User: What surface does this 92-residue minibinder cover on its target, the HalOD1 output domain-containing protein from an unclassified Halobaculum?

Target: MSFPTDDANRRTDESGDPTVVHRGFDWSDTDPIEAIVETLTAATGVSATEIDPLQYSVDYDALDRLVRSSTDRRVAVSFPHGDRVVTVTGAGDVYCAES

Starting binder: MSSRDEFIDAAVDLVQSVIRANPEEFGDDGPFLDDADKIREALEKILDAFDELPDDDDYPLSLKITPKMILRIIAEGDGDMDAAVELLRPLQ

Computed backbone of the complex, before any changes:
């Protein structure tokens, strides 16, 4: 594992703001909670074991139902977690930004 | 429609859970925080306003729901509805 960072594929979205980290997922393949943990790890630079449990911040079942609903994929929801704000879309996007 | 109702049900549960998990951040709005009917009413207003926006297939608008915007709509009516709409374009 020479490089933990993906550097030139679709994960480098050219957002332009270094305080916002974005990852794309497919909800049919990835659990939204795991996606958020992976994105927070990338945003904070610390291991998953040092990230506070997401259940302190959000109801897992409600989040799962929301992102998997048959509602148009144009919707996103945000919630605070630690010193960050997490945004998740029905389309598979996860954003982690400093609050 | 049933998909709209299912989305709103999940969003109400999610917003309530976030408010309850963060009493230091949201507790000052107290009497409105646990009222699922008021949260649902705010969400329906946001979705109705979002449906009135132009729909451009090449540049679709995205709706960003945050618990703070929901609470402001509950407290002030629909005075900050524009803050609930945000342009998020998926890049796939």

Advisor: It covers a hydrophobic patch and the strand edge beside it. The binder's first helix lays F7, A10, L14 and V18 across a surface that includes target V58, L66, V75, V77 and F79, while binder D13 forms a salt bridge with target R65. Binder L63 and I65 make backbone hydrogen bonds to the target strand at R74, A76 and S78. All structures and outcomes here come from computation, not experiment.

User: With the starting design as the baseline, is F50Y/S62A predicted to be an improvement?

Advisor: No, roughly equal. Binder F50 rests against target R74, whereas tyrosine leans on target R73 and hydrogen bonds to the R74 backbone. Binder A62 and P60 also settle against that arginine. The new contacts bring no clear advantage, so the baseline stays.

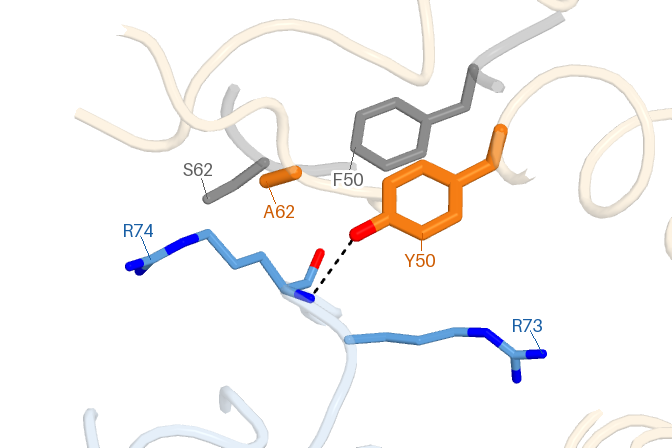
F50Y/S62A beside target R73 and R74, with old side chains in gray, new ones in orange and target residues in blue. These views use one predicted model apiece and draw its polar contacts as dashes; the text goes by what most predictions agree on, which may be fewer bonds.

User: Up, down or flat: how does Y59P/K64R affect predicted binding?

Advisor: Up, by a lot. Binder K64 only grazes target A76, S78 and T87, while the longer arginine hydrogen bonds to S78. Binder position 59 has no lasting target contact as either residue, but its neighbours D55, P60 and L61 now engage target R74 through a salt bridge, packing and a backbone hydrogen bond, respectively. Proline may hold that loop in a helpful shape, though this trial cannot divide the credit. Both substitutions enter the baseline.

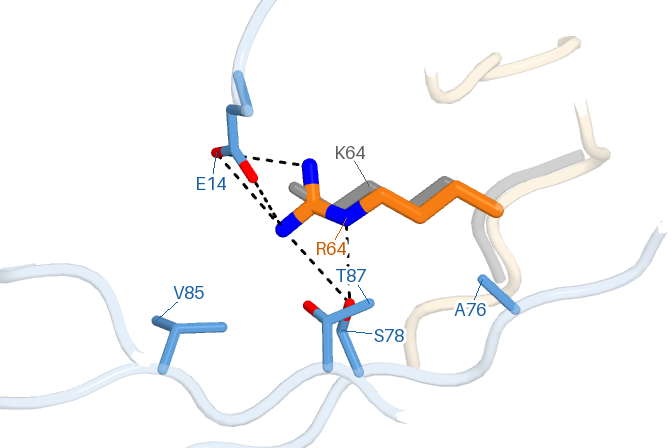
K64R near target A76, S78 and T87, with the old binder laid onto the new pose.

User: Briefly: L63Y/I65V and binding?

Advisor: The pair is predicted to impair it severely. In the baseline, both binder residues pair with the target strand, and I65 also touches target V75. The variant cannot be placed reliably on the target, so its contacts are unknown. Disturbed strand pairing is plausible, but neither substitution can be singled out.

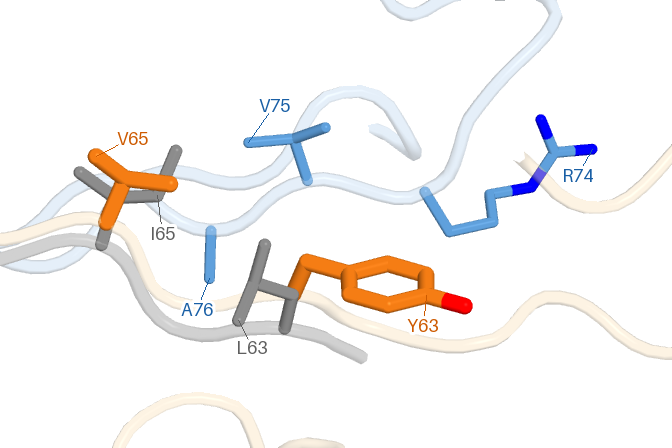
L63Y/I65V with target R74, V75 and A76.

User: If the binder carried S62V, would its binding get stronger?

Advisor: No, it is expected to weaken instead. Valine keeps this strand position's contact with target R74 and adds V75. Elsewhere, however, binder L88 and L91 lose contacts with target Y95 and H22, which may outweigh the local gain.

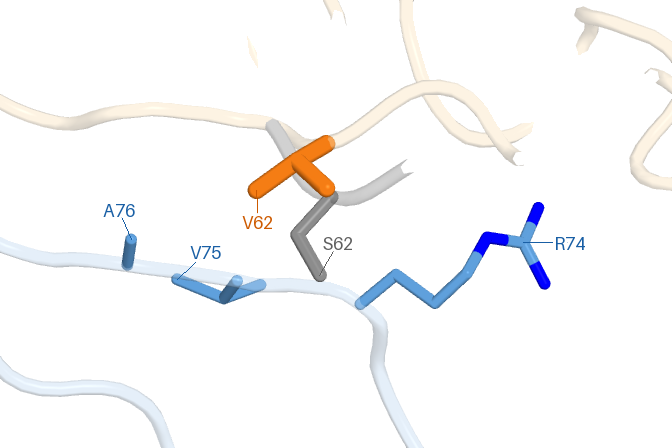
S62V alongside target R74, V75 and A76.

User: Good or bad for binding: F50Y/R89E?

Advisor: Very bad, by prediction. Binder Y50 again meets target R73 and the R74 backbone. Binder R89, in a loop, has a backbone hydrogen bond with target T12, whereas glutamate finds no stable partner. The salt bridge from binder D55 to target R74 also goes. The earlier neutral trial containing F50Y casts suspicion on R89E, but that trial had a different baseline and companion substitution.

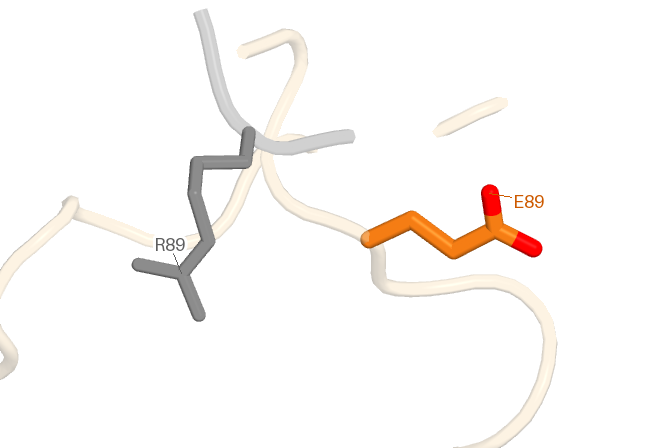
R89E, with the old binder laid onto the new pose and no target residue near enough to draw.

User: Classify binding with A10R/P67T as increased, decreased or unchanged.

Advisor: Sharply decreased in the prediction, with no trustworthy pose. Binder A10 sits against target R65 and L66, while binder P67, in the fourth helix, just brushes target S78. Arginine could crowd the alanine's site and repel target R65, although the loss of proline may also matter.

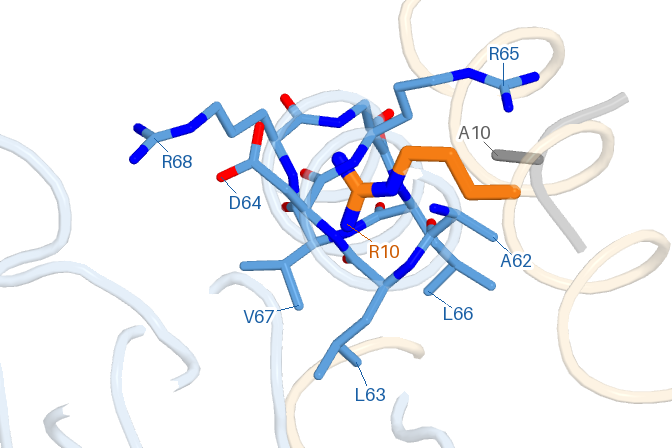
A10R near target A62, R65, L66 and S69, with the variant laid onto the earlier design's pose.

User: Is L63I predicted to improve on the baseline?

Advisor: No, a step backward. Isoleucine keeps the backbone bonds to target R74 and A76 and adds contact with V75. But binder L14, F50 and L88 lose their contacts with target L66, R74 and Y95, respectively. Branching closer to the backbone may alter how the surrounding binder residues sit.

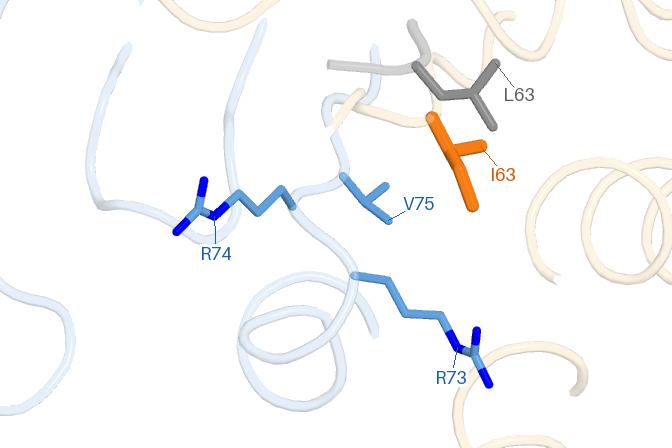
L63I next to target R73, R74 and V75.

User: Up, down or flat: what does A11E do to modelled binding?

Advisor: Far down. Binder A11, on the first helix, scarcely reaches target L66. Glutamate makes fuller contact, but the binder shifts, separating its L14 from target L66 and its I65 from target V75. A larger, charged side chain probably fits poorly against this hydrophobic patch.

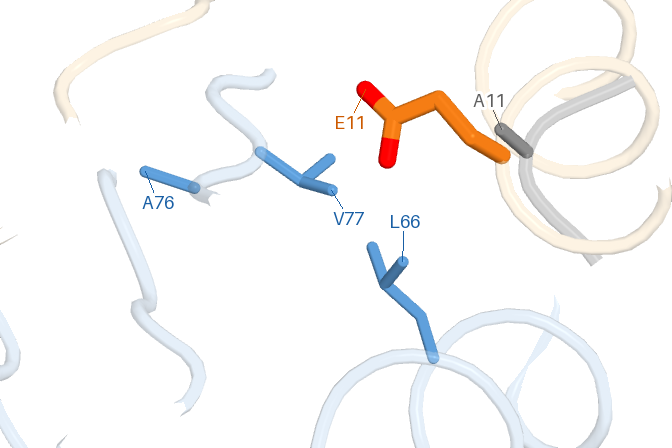
A11E with target L66, A76 and V77.

User: In brief: R64F and binding?

Advisor: The prediction is that it impairs it greatly. Phenylalanine lies across target A76, S78 and T87 but cannot supply arginine's hydrogen bond to S78. Binder L88 and L91 also lose packing against target Y95 and H22. With serine and threonine exposed, this part of the target seems to suit a polar partner better than an aromatic ring.

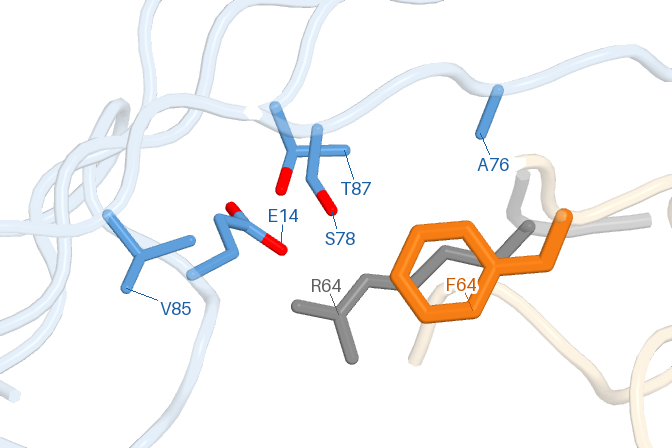
R64F among target E14, A76, S78, V85 and T87.

User: Would binding get stronger if the binder carried L14M/D55S?

Advisor: No, it is predicted to weaken. Binder L14 nestles among target V58, A62, L63, L66 and V77. Methionine reaches target F79 but gives up A62 and L63. Meanwhile, serine at binder position 55 cannot keep the loop's salt bridge with target R74. Either loss could account for the decline.

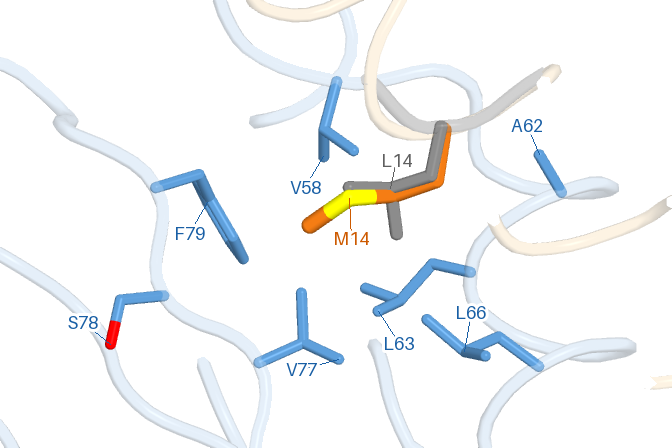
L14M among target V58, A62, L63, L66, V77 and F79.

User: Is R72F good or bad for binding?

Advisor: Bad, with a large predicted drop. Binder R72, on the fourth helix, lies near target R11, so removing its charge might seem to relieve repulsion. Yet phenylalanine makes no lasting target contact, the pose moves, and binder R64 loses its hydrogen bond to target S78. The arginine at position 72 may support the binder's own structure, though the contacts do not establish that.

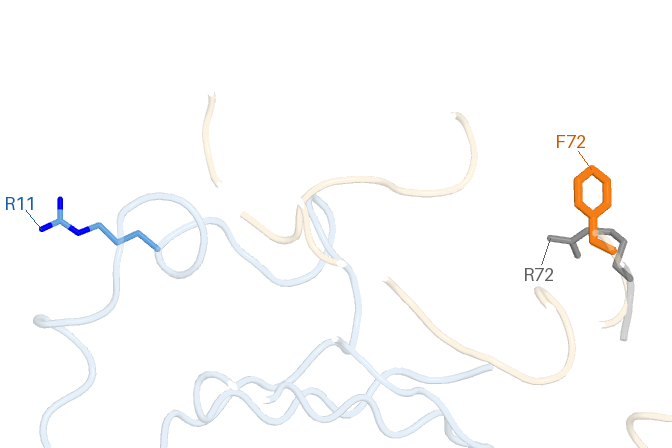
R72F near target R11.

User: With F7Q/R72E, is computed binding increased, decreased or unchanged?

Advisor: Greatly decreased. Binder F7 covers target L66, S69, S70 and V75. Glutamine keeps only L66 of these and adds a hydrogen bond to target R73. Binder E72 forms no steady salt bridge with target R11, despite the opposite charges. The pose shifts, bringing binder D51 to target R73 and taking binder F50 and D55 off target R74. Lost aromatic packing may contribute, but replacing binder R72 alone is also costly in the previous trial.

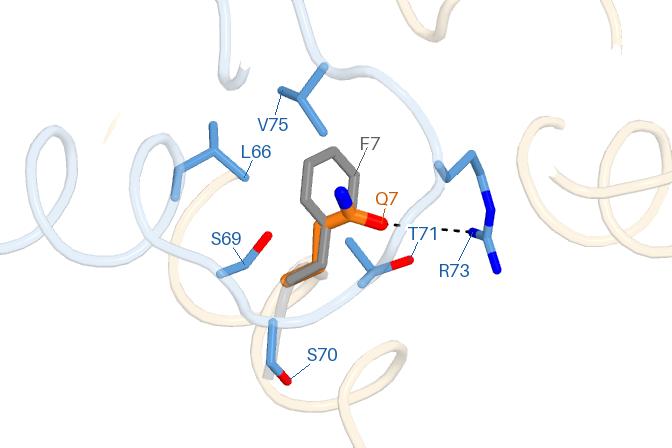
F7Q with target L66, S69, S70, R73 and V75.

User: Does the prediction make L14K/R89W an improvement on the baseline?

Advisor: No, a long step backward, and no dependable pose emerges. Lysine would put a charge into the hydrophobic pocket that binder L14 fills, which is a likely penalty. Tryptophan might also disturb the binder loop that bonds to the backbone of target T12, and the two effects cannot be separated.

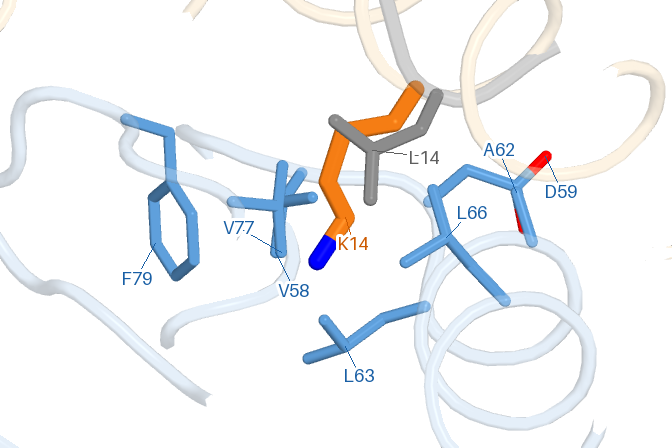
L14K near target V58, A62, L63, L66 and V77, with the variant laid onto the earlier design's pose.

User: Up, down or flat for predicted binding: L63W?

Advisor: Steeply down. Tryptophan touches target V75 and keeps the backbone bond to A76, but loses the one to R74. Binder L61 and S62 let go of target R74 as well. The bulky ring appears to pry this end of the binder strand away.

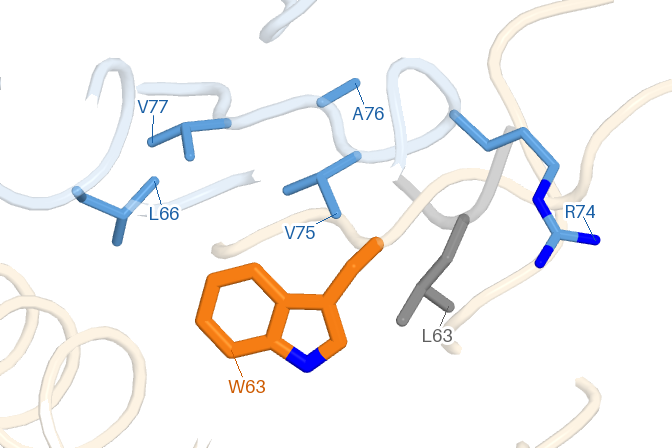
L63W beside target L66, R74, V75, A76 and V77.

User: Briefly, what does S17L do to binding?

Advisor: It impairs it heavily in the model. Binder S17, on the first helix, hydrogen bonds to the backbone of target D59. Leucine touches target V58 and D59 but has no hydroxyl for that bond, and nearby binder L14 loses target L66 and V77. A small polar residue probably lets the helix seat more closely.

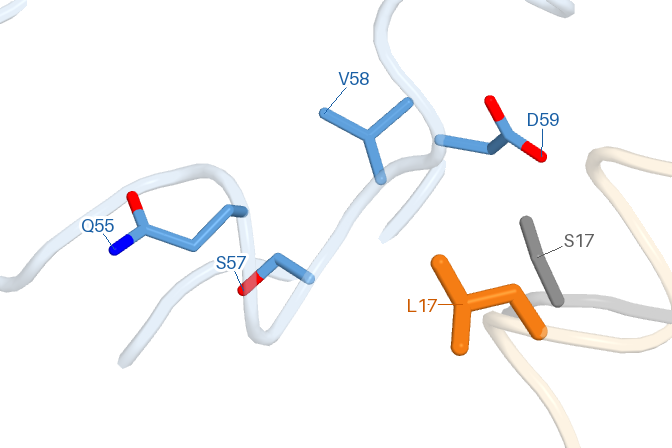
S17L with target Q55, S57, V58 and D59.

User: If the binder carried L63P, would it bind more strongly?

Advisor: No, it is expected to bind far more weakly. Proline lacks the backbone NH that leucine can donate, which fits the loss of the hydrogen bond with target R74 while the one with A76 survives. Binder F50 and L61 also lose their hold on target R74.

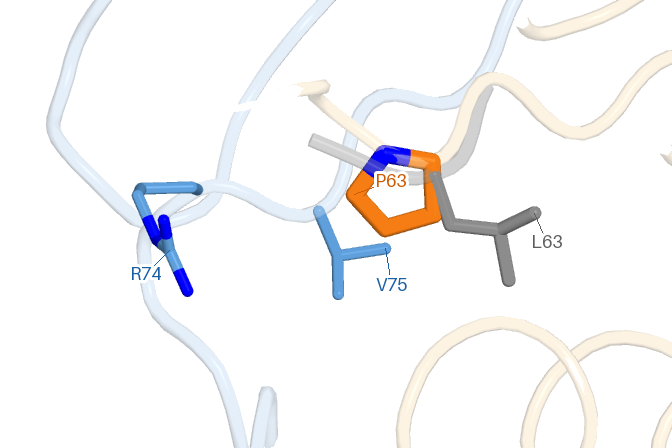
L63P next to target R74 and V75.

User: Good or bad for binding: L88F?

Advisor: Neither, as predicted. Binder L88, on the second strand, rests on target Y95, and phenylalanine keeps that contact while reaching target A76. Binder F7 gains target T71 and V77, but binder L14 loses target A62, L66 and V77. The changes seem to cancel, and the baseline keeps leucine.

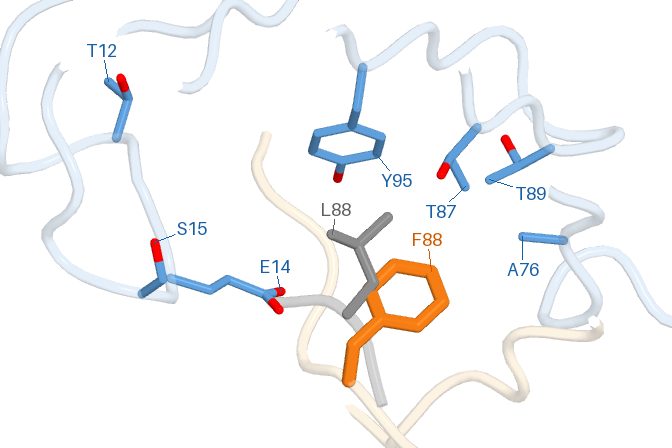
L88F near target A76, T87, T89 and Y95.

User: Classify the effect of D13E on binding: increased, decreased or unchanged?

Advisor: Decreased, according to the prediction. Both acids form the salt bridge from the first helix to target R65, although glutamate is longer and more flexible. Binder F50 loses contact with target R74, but the local contacts do not explain the result.

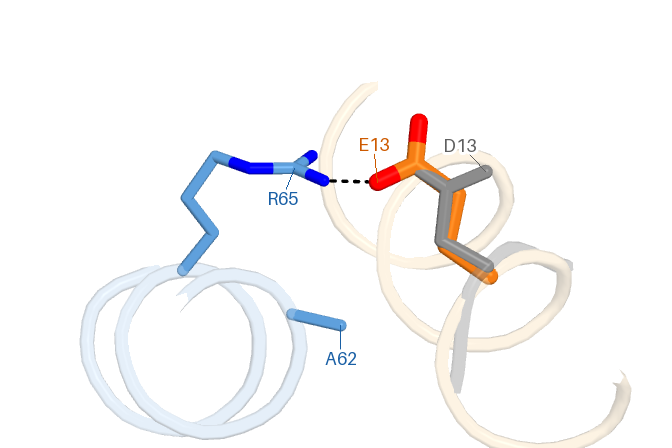
D13E beside target A62 and R65.

User: Is A21R predicted to be an improvement on the baseline?

Advisor: Yes, an improvement. Binder A21, at the end of the first helix, touches only target S57. Arginine extends along target Y56, S57, V58 and D59, hydrogen bonds to the backbones of Q55 and V58, and forms a salt bridge with D59. Binder N22 also gains a hydrogen bond to the backbone of target S57 and contact with target P80. A long, positive hydrogen bond donor appears well matched to this rim of backbone carbonyls and negative charge. A21R joins the baseline.

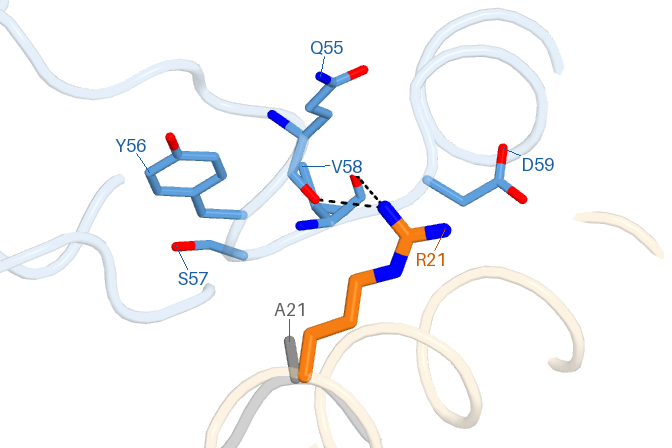
A21R with target Q55, Y56, S57, V58 and D59.

User: Which design comes out best overall?

Advisor: The one carrying A21R/Y59P/K64R. It is predicted to be far better than the start, and its interface is modelled with confidence.

Final binder: MSSRDEFIDAAVDLVQSVIRRNPEEFGDDGPFLDDADKIREALEKILDAFDELPDDDDPPLSLRITPKMILRIIAEGDGDMDAAVELLRPLQ

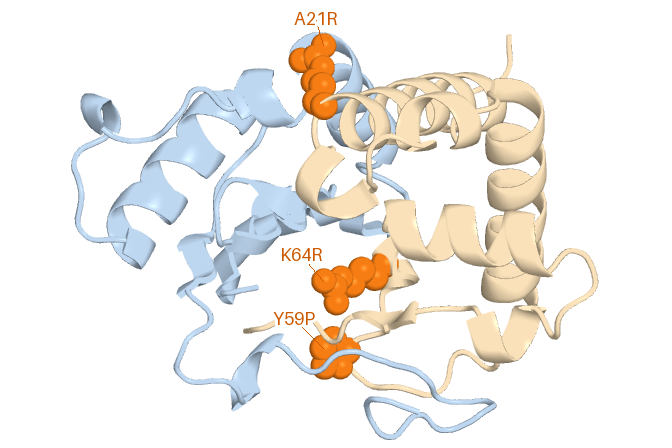
The whole final complex, with the target in pale blue, the binder in pale orange and side chains that differ from the start as orange spheres.

User: What does this target want from a binder?

Advisor: The predictions favor a helix with a closely fitted hydrophobic face and polar edges. Binder F7, L14 and V18 cover the target's hydrophobic patch, with small alanines at binder positions 10 and 11. Around them, the preferred binder residues are aspartate at 13 for target R65, serine at 17 for the backbone of target D59, and arginine at 21 for that residue's charge and the nearby backbone.

They also favor a binder strand paired with target R74, A76 and S78. On that strand, serine at 62 beats valine, leucine at 63 beats every replacement tried, and arginine at 64 supplies a hydrogen bond, with I65 continuing the pairing. The preceding binder loop grips target R74 once P59 and R64 arrive together, and binder L88 and L91 add hydrophobic contact with target Y95, with phenylalanine tolerated at 88.

The predictions argue against charges facing the hydrophobic patch, bulky hydrophobic groups in place of hydrogen bonding side chains, proline or large rings in the paired strand, and replacing binder R72 merely because it lies near a like charge. A new contact has to be weighed against the whole interface, since many variants gain one locally while losing others farther away.